# An antibody Fv against an M67 family metallopeptidase

The starting design is an antibody Fv modelled against an M67 family metallopeptidase from a Planctomycetota bacterium. None of these binders has been made or tested, and all structures and outcomes are computed.

Target, possibly one domain of the protein: MLEVARSIYEEMVAHAERAYPDECCGVMVGRLLGETNRVERIFEAANVAEVRRRDRFEMDPGGILVADGWARANGMDVVGFYHSHPDHPPVPSATDNERARPGFHDGYSFLILSIQKGKHAGGRSWTLSGDRLADEPLQIVAGR

Starting heavy and light chains, each numbered sequentially: VH: EVQLVESGGGLVQPGGSLRLSCAASGFALRLYPIHWVRQAPGKGLEWVASIFTLRGKTYYADSVKGRFTISADTSKNTAYLQMNSLRAEDTAVYYCAREDYYSGFDYWGQGTLVTVSS VL: DIQMTQSPSSLSASVGDRVTITCRASQSINNYLAWYQQKPGKAPKLLIYSADDLQSGVPSRFSGSRSGTDFTLTISSLQPEDFATYYCQQYLSKPLTFGQGTKVEIK

A model of the two together, with the target as the first chain:
Amino acid sequence: MLEVARSIYEEMVAHAERAYPDECCGVMVGRLLGETNRVERIFEAANVAEVRRRDRFEMDPGGILVADGWARANGMDVVGFYHSHPDHPPVPSATDNERARPGFHDGYSFLILSIQKGKHAGGRSWTLSGDRLADEPLQIVAGR
Amino acid sequence: EVQLVESGGGLVQPGGSLRLSCAASGFALRLYPIHWVRQAPGKGLEWVASIFTLRGKTYYADSVKGRFTISADTSKNTAYLQMNSLRAEDTAVYYCAREDYYSGFDYWGQGTLVTVSS
Amino acid sequence: DIQMTQSPSSLSASVGDRVTITCRASQSINNYLAWYQQKPGKAPKLLIYSADDLQSGVPSRFSGSRSGTDFTLTISSLQPEDFATYYCQQYLSKPLTFGQGTKVEIK
Repeated sequence: MLEVARSIYEEMVAHAERAYPDECCGVMVGRLLGETNRVERIFEAANVAEVRRRDRFEMDPGGILVADGWARANGMDVVGFYHSHPDHPPVPSATDNERARPGFHDGYSFLILSIQKGKHAGGRSWTLSGDRLADEPLQIVAGR
Repeated sequence: EVQLVESGGGLVQPGGSLRLSCAASGFALRLYPIHWVRQAPGKGLEWVASIFTLRGKTYYADSVKGRFTISADTSKNTAYLQMNSLRAEDTAVYYCAREDYYSGFDYWGQGTLVTVSS
Repeated sequence: DIQMTQSPSSLSASVGDRVTITCRASQSINNYLAWYQQKPGKAPKLLIYSADDLQSGVPSRFSGSRSGTDFTLTISSLQPEDFATYYCQQYLSKPLTFGQGTKVEIK
């Protein structure tokens, strides 16, 4: 399960809307709580794909290093990644599934945000099950 | 640049122990699986062990299970292979390698030789 | 466990020849297959990942292909620096497994 505060979810939505019509991507940092990945902070990453940026992304390794460094300094972990689907549903693409690999991606949450005509149209979270991404519960919690 | 540097190889008697180190630079070890692969003299490549550092999951080849332990110290950006109860058939060059999200084992160290001989 | 059967075990070819090396998986591995080149005394070097994707910095004379569980590495025009041993590897499931290797000798 992926758990994220409303304010943090809206940070990811804002990033995805700014990047429209390109795919955006980023890193979710937080705590590993049994079967739950709780997001405490996100880090935007540059999409460095050279072609077809509207329907693919390549995350800049520098963004991953920054997120990991902050996570270690604060007693936290990378818990997952997010990316956007401009004008498509928040469902894994063929490319998303081809990149998902057993053993390597186990335990991460993959949040996909749908941006339709420049506006947030939904989000779904996915986790690796076998060699494909499977739906997992997404809980957006109100800030207290 | 991404680099992996192995150390700790040497000559050891059967039943002995060694600890190999894999010092990583240019990337965060924490985000990439690290693998040990060995190559006996004149032979092919054999996968030995893996660590998936985010959740600390470890995997071992049957030939080393119970004798070898893979670990990582993310504060030192270093992975380790503790080898116990060594046998003559463990004689090999031991490589550490990084697995990338989009590629197989994209970076390898130059290897360290372990010789198990009486 | 997934066995990788690589053939041939060795071959001799001339500079300029087209070289083909095959690898068969004992069960479906989708596209989770890599090809490595290893020169004597050196670490393996990644050539191809995901069955047919060329690693950055690898010459375009190298290519990979897949047909079901059969995988092929092709060197379109063999060069003197291509003298090496080549390995396929599946990385779908543990234990990770390599083919036996193909030694390419230039004569």

Heavy-chain CDR-H1 lies along a target helix bearing I64, L65, D68 and R72. The other contacts center on the target loop from A100 to Y108: heavy-chain P33, F52 and Y101 gather around F104, while heavy-chain E99 forms a salt bridge with R101. Each mutant is built on the incumbent, the best design so far, and compared with it.

## Heavy-chain L31I

L31, in CDR-H1, rests against target I64. The swap is predicted to stabilize the complex, and the mutant becomes the incumbent. Isoleucine contacts target P61 and L65 instead, and heavy-chain Y59 gains a hydrogen bond to the target's G103 backbone. Branching nearer the backbone probably suits this nonpolar stretch of helix.

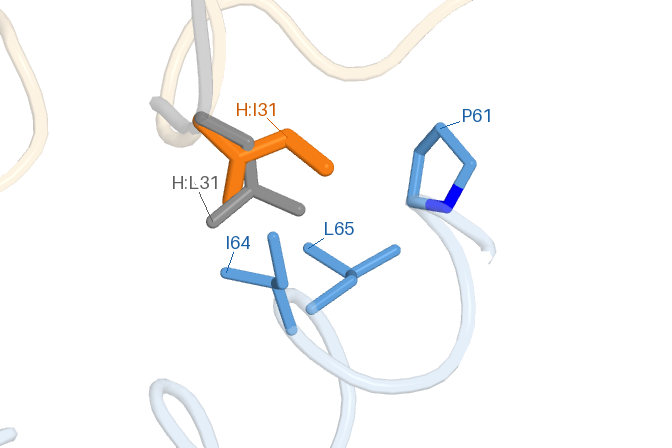
Heavy-chain L31I, with the old binder laid onto the new pose, the old side chain gray, the new one orange and target P61, I64 and L65 blue. Throughout, dashed lines are the polar contacts of just the one model drawn; a bond that most other predictions lack is treated as absent in the text.

## Light-chain L92K

L92, in CDR-L3, only grazes target P102 in the incumbent. For L92K, predicted binding is lower. Lysine meets target D131 and hydrogen-bonds to the backbones of A100 and D131, but these bonds may not repay the cost of stripping water from a charged group.

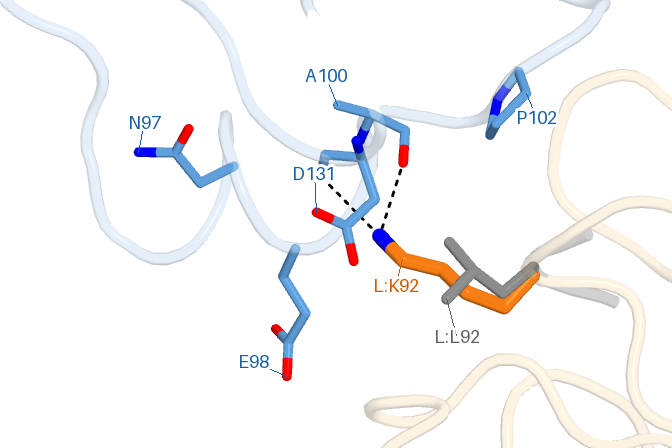
Light-chain L92K with target N97, E98, A100, P102 and D131.

## Heavy-chain F52A

F52, in CDR-H2, lies against target F104. Binding after F52A is expected to be weaker. The mutant cannot be placed reliably on the target, so its contacts are unknown. A methyl group presumably cannot replace the ring as a wall beside F104.

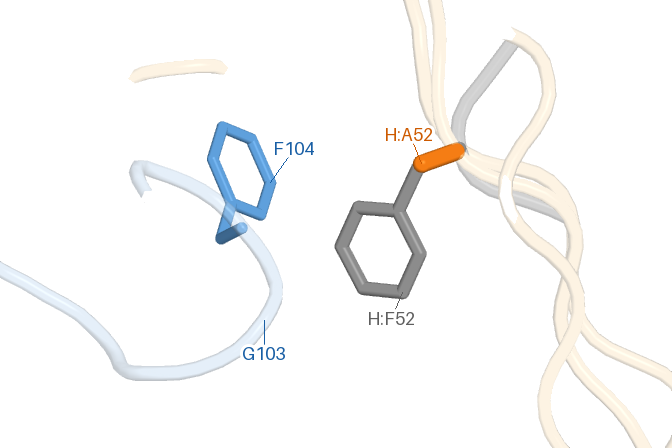
Heavy-chain F52A laid onto the earlier design's pose, with target G103 and F104.

## Heavy-chain Y102F

Y102, in CDR-H3, contacts target E58 and R99 and hydrogen-bonds to the M59 backbone. In the Y102F mutant, modelled recognition is poorer than in the incumbent. Phenylalanine keeps only the R99 contact, suggesting that the hydroxyl anchors the ring to the loop carrying E58 and M59.

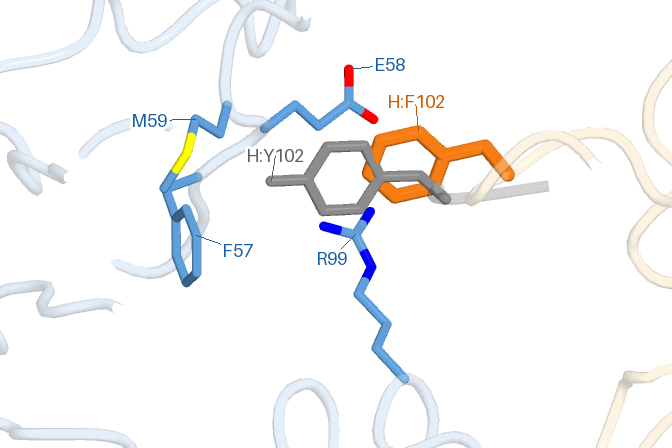
Heavy-chain Y102F with target F57, E58, M59 and R99.

## Heavy-chain Y101L

Y101, in CDR-H3, sits against target F104 and H105 and makes a backbone hydrogen bond to R101. The modelled interface after Y101L is plausibly more stable, and the swap is kept. Leucine contacts target P61 and F104. Light-chain Y32 gains a hydrogen bond to the target's N97 backbone, while heavy-chain Y59 loses its bond to G103. A smaller nonpolar side chain may let the neighboring loops settle more favorably.

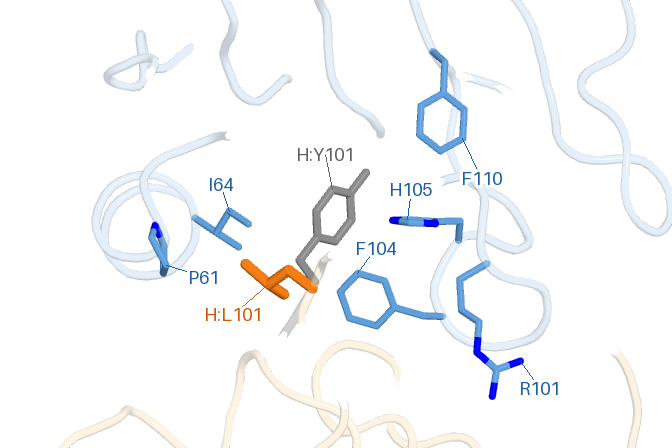
Heavy-chain Y101L with target P61, I64, R101, F104, H105 and F110.

## Heavy-chain I31L

I31 now spans target P61, I64 and L65. Restoring leucine is predicted to destabilize the complex greatly. It contacts I64, L65 and D68, farther along the helix, and heavy-chain Y32 and L101 also lose P61. Isoleucine's shape seems to hold this whole cluster against the proline.

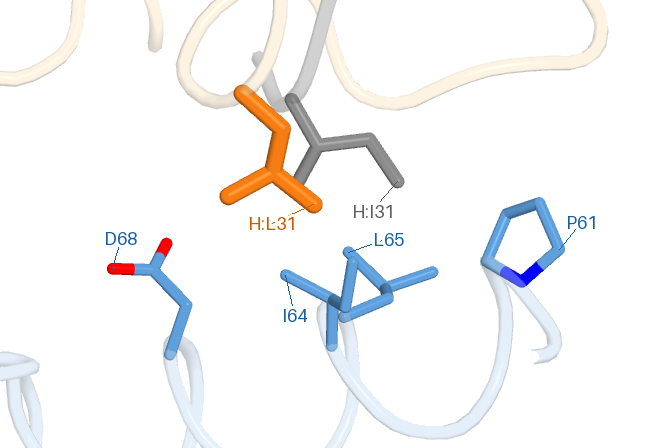
Heavy-chain I31L with target P61, I64, L65 and D68.

## Heavy-chain K57L

K57, in CDR-H2, has no lasting contact with the target. For K57L, predicted binding is much higher, and this mutant takes over as incumbent. Leucine meets target F104, as does heavy-chain H35, while heavy-chain R55 and Y59 gain hydrogen bonds to the target's F104 and G103 backbones, respectively. Replacing a flexible, charged side chain with a nonpolar one probably helps close a pocket around the ring.

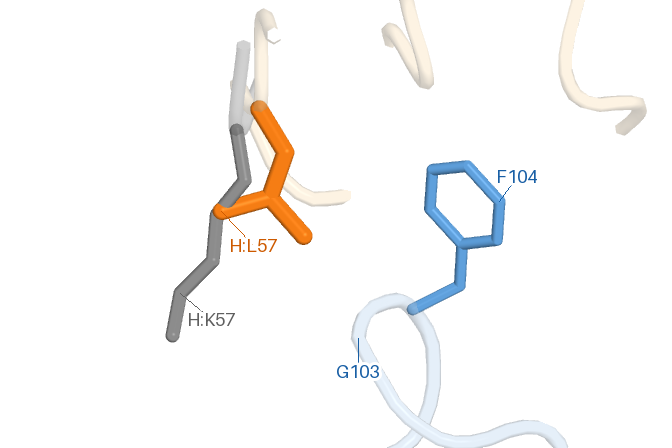
Heavy-chain K57L with target G103 and F104.

## Light-chain L96Q

L96, in CDR-L3, just brushes target R101. Computed binding after L96Q is about the same, so the incumbent stays. Glutamine makes only a glancing contact with target F104. R101 gains backbone hydrogen bonds with CDR-H3 but loses one with light-chain Y91, along with its packing against heavy-chain E99. These changes may roughly cancel.

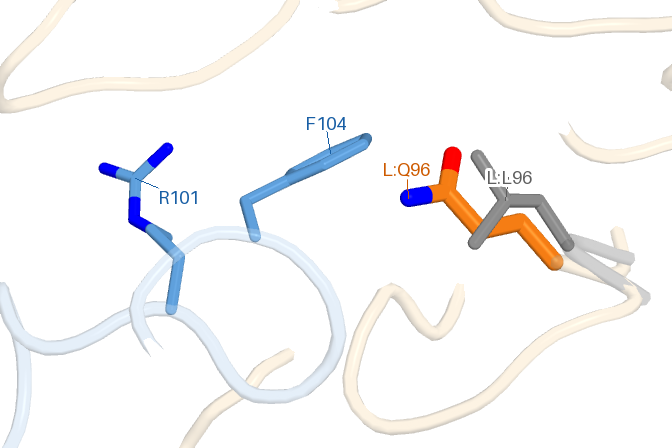
Light-chain L96Q with target R101 and F104.

## Light-chain K94R

K94, in CDR-L3, places a positive charge near target R101. In the K94R mutant, predicted recognition falls below the incumbent's. Arginine keeps the charge and only skims target P102 and G103. Light-chain N30 and S50 gain contacts with target D131 and E98, respectively, so the contacts do not explain the decline.

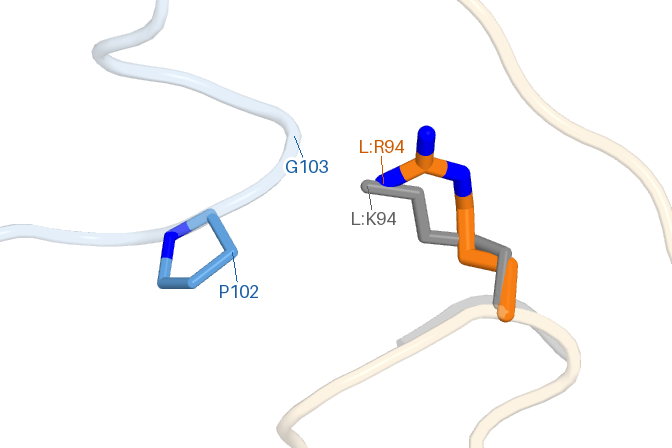
Light-chain K94R with target P102 and G103.

## Heavy-chain I31L alongside L57

I31 still covers target P61, I64 and L65, now in an incumbent carrying heavy-chain L57. The modelled interface after I31L is plausibly far less stable. No dependable pose emerges. The added packing around F104 apparently cannot make up for a poorer fit on the helix.

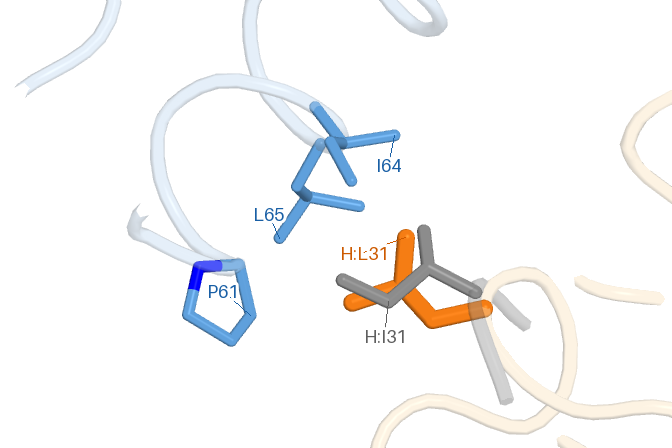
Heavy-chain I31L with target P61, I64 and L65.

## Heavy-chain L101I

In the incumbent, L101 rests on target P61. The swap is predicted to destabilize the complex severely. Isoleucine loses P61 and scarcely reaches target I64 and H105. Of the three residues tried here, only leucine contacts the proline, so shape appears to matter more than nonpolar character alone.

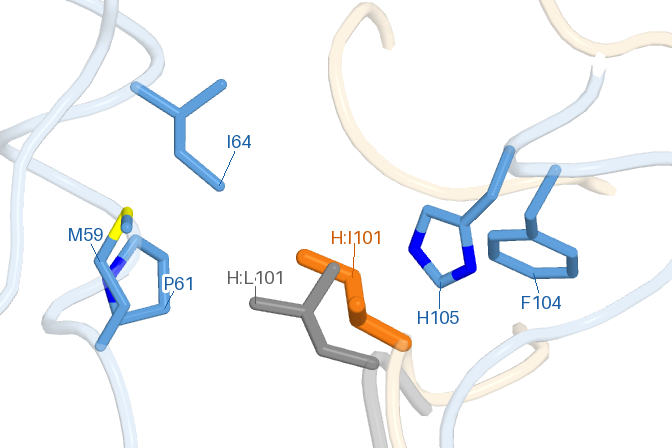
Heavy-chain L101I with target M59, P61, I64, F104 and H105.

## Heavy-chain I31N

I31 sits on the nonpolar patch formed by target P61, I64 and L65. For I31N, predicted binding is much lower, and the mutant has no reliable placement. Asparagine lacks isoleucine's early branch, as leucine does, and its amide would probably find few hydrogen-bond partners on this patch.

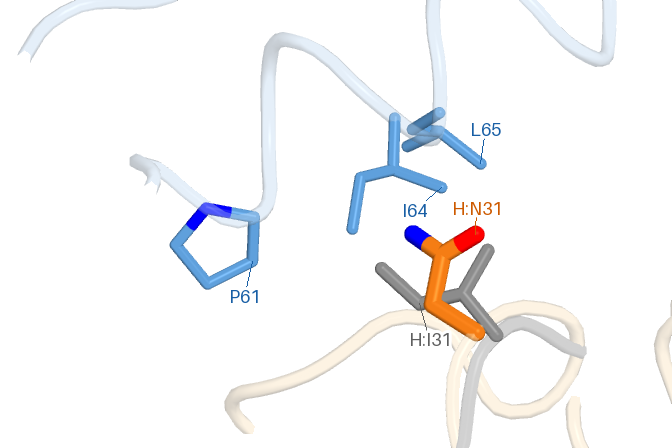
Heavy-chain I31N laid onto the earlier design's pose, with target P61, I64 and L65.

## Heavy-chain Y102F alongside L57 and L101

Y102 retains its contacts with target E58 and R99 and its bond to the M59 backbone. Binding after Y102F is expected to be far weaker. This time the pose itself is uncertain, but the outcome again fits an anchoring role for the hydroxyl.

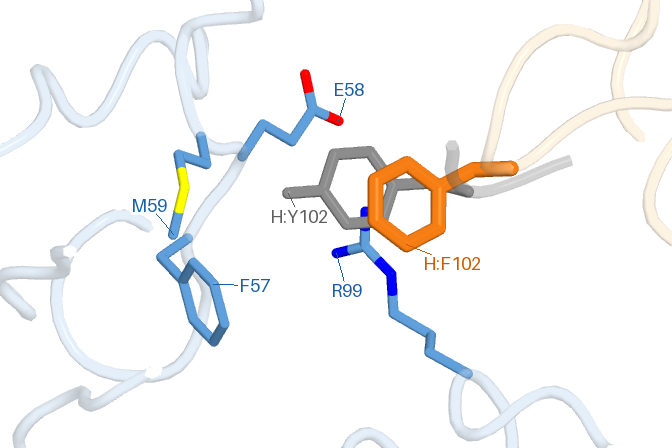
Heavy-chain Y102F with target F57, E58, M59 and R99.

## Light-chain Y32F

Y32, in CDR-L1, lies against target P102 and hydrogen-bonds to the backbones of N97 and A100. In the Y32F mutant, computed recognition is far poorer than in the incumbent. Phenylalanine contacts target R101, P102 and D131 but makes neither bond, and heavy-chain L57 loses F104. The hydroxyl likely positions the light chain in a way that packing cannot.

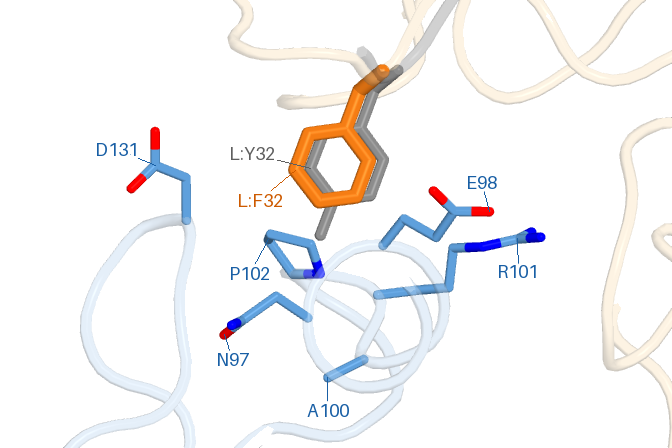
Light-chain Y32F with target N97, E98, A100, R101, P102 and D131.

## Heavy-chain E99L

E99, in CDR-H3, lies against target R101 and forms a salt bridge with it. The modelled interface after E99L is plausibly much less stable. Leucine touches target F104, but heavy-chain H35 and L57 lose that ring, and heavy-chain I31 loses P61. Removing the arginine's countercharge seems to unsettle the wider interface.

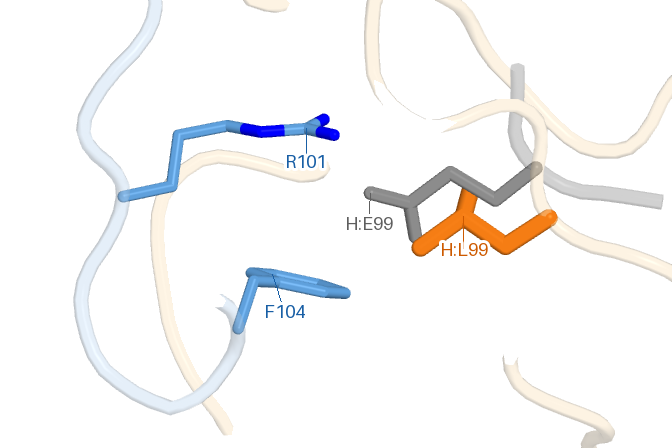
Heavy-chain E99L with target R101 and F104.

## The final design and the target's preferences

The best design carries heavy-chain L31I+K57L+Y101L and the original light chain. It is predicted to bind far better than the start, and its interface is modelled with confidence.

Final sequence: VH: EVQLVESGGGLVQPGGSLRLSCAASGFALRIYPIHWVRQAPGKGLEWVASIFTLRGLTYYADSVKGRFTISADTSKNTAYLQMNSLRAEDTAVYYCAREDLYSGFDYWGQGTLVTVSS VL: DIQMTQSPSSLSASVGDRVTITCRASQSINNYLAWYQQKPGKAPKLLIYSADDLQSGVPSRFSGSRSGTDFTLTISSLQPEDFATYYCQQYLSKPLTFGQGTKVEIK

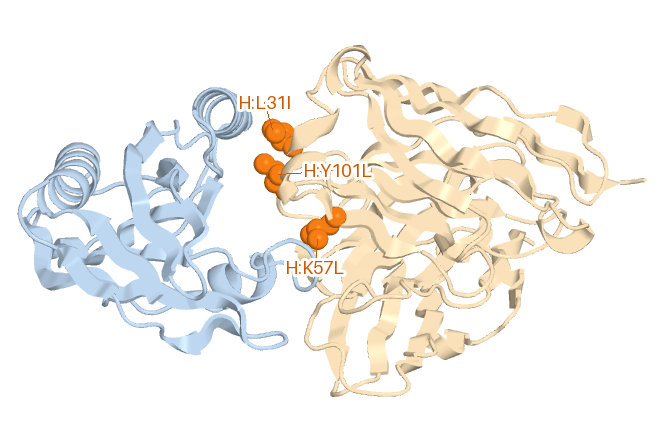
The whole final complex, with the target pale blue, the binder pale orange and the side chains that differ from the start as orange spheres.

The predictions favor closely fitted nonpolar side chains at two sites. The target's P61, I64 and L65 patch prefers isoleucine at heavy-chain 31, with leucine at heavy-chain 101 also meeting P61. Target F104 prefers an enclosure that includes heavy-chain F52 and L57, beside P33, H35 and Y59.

Polar anchors complete the modelled interface: the carboxylate of heavy-chain E99 for target R101, and the tyrosine hydroxyls of heavy-chain Y102 and light-chain Y32 for the target's backbone. Light-chain 96 tolerates either leucine or glutamine.

The predictions argue against removing those anchors, shrinking heavy-chain F52, putting asparagine at heavy-chain 31, or introducing lysine at light-chain 92 or arginine at light-chain 94. Nor do they treat leucine and isoleucine as interchangeable: heavy-chain 31 and 101 each favor the isomer that reaches target P61.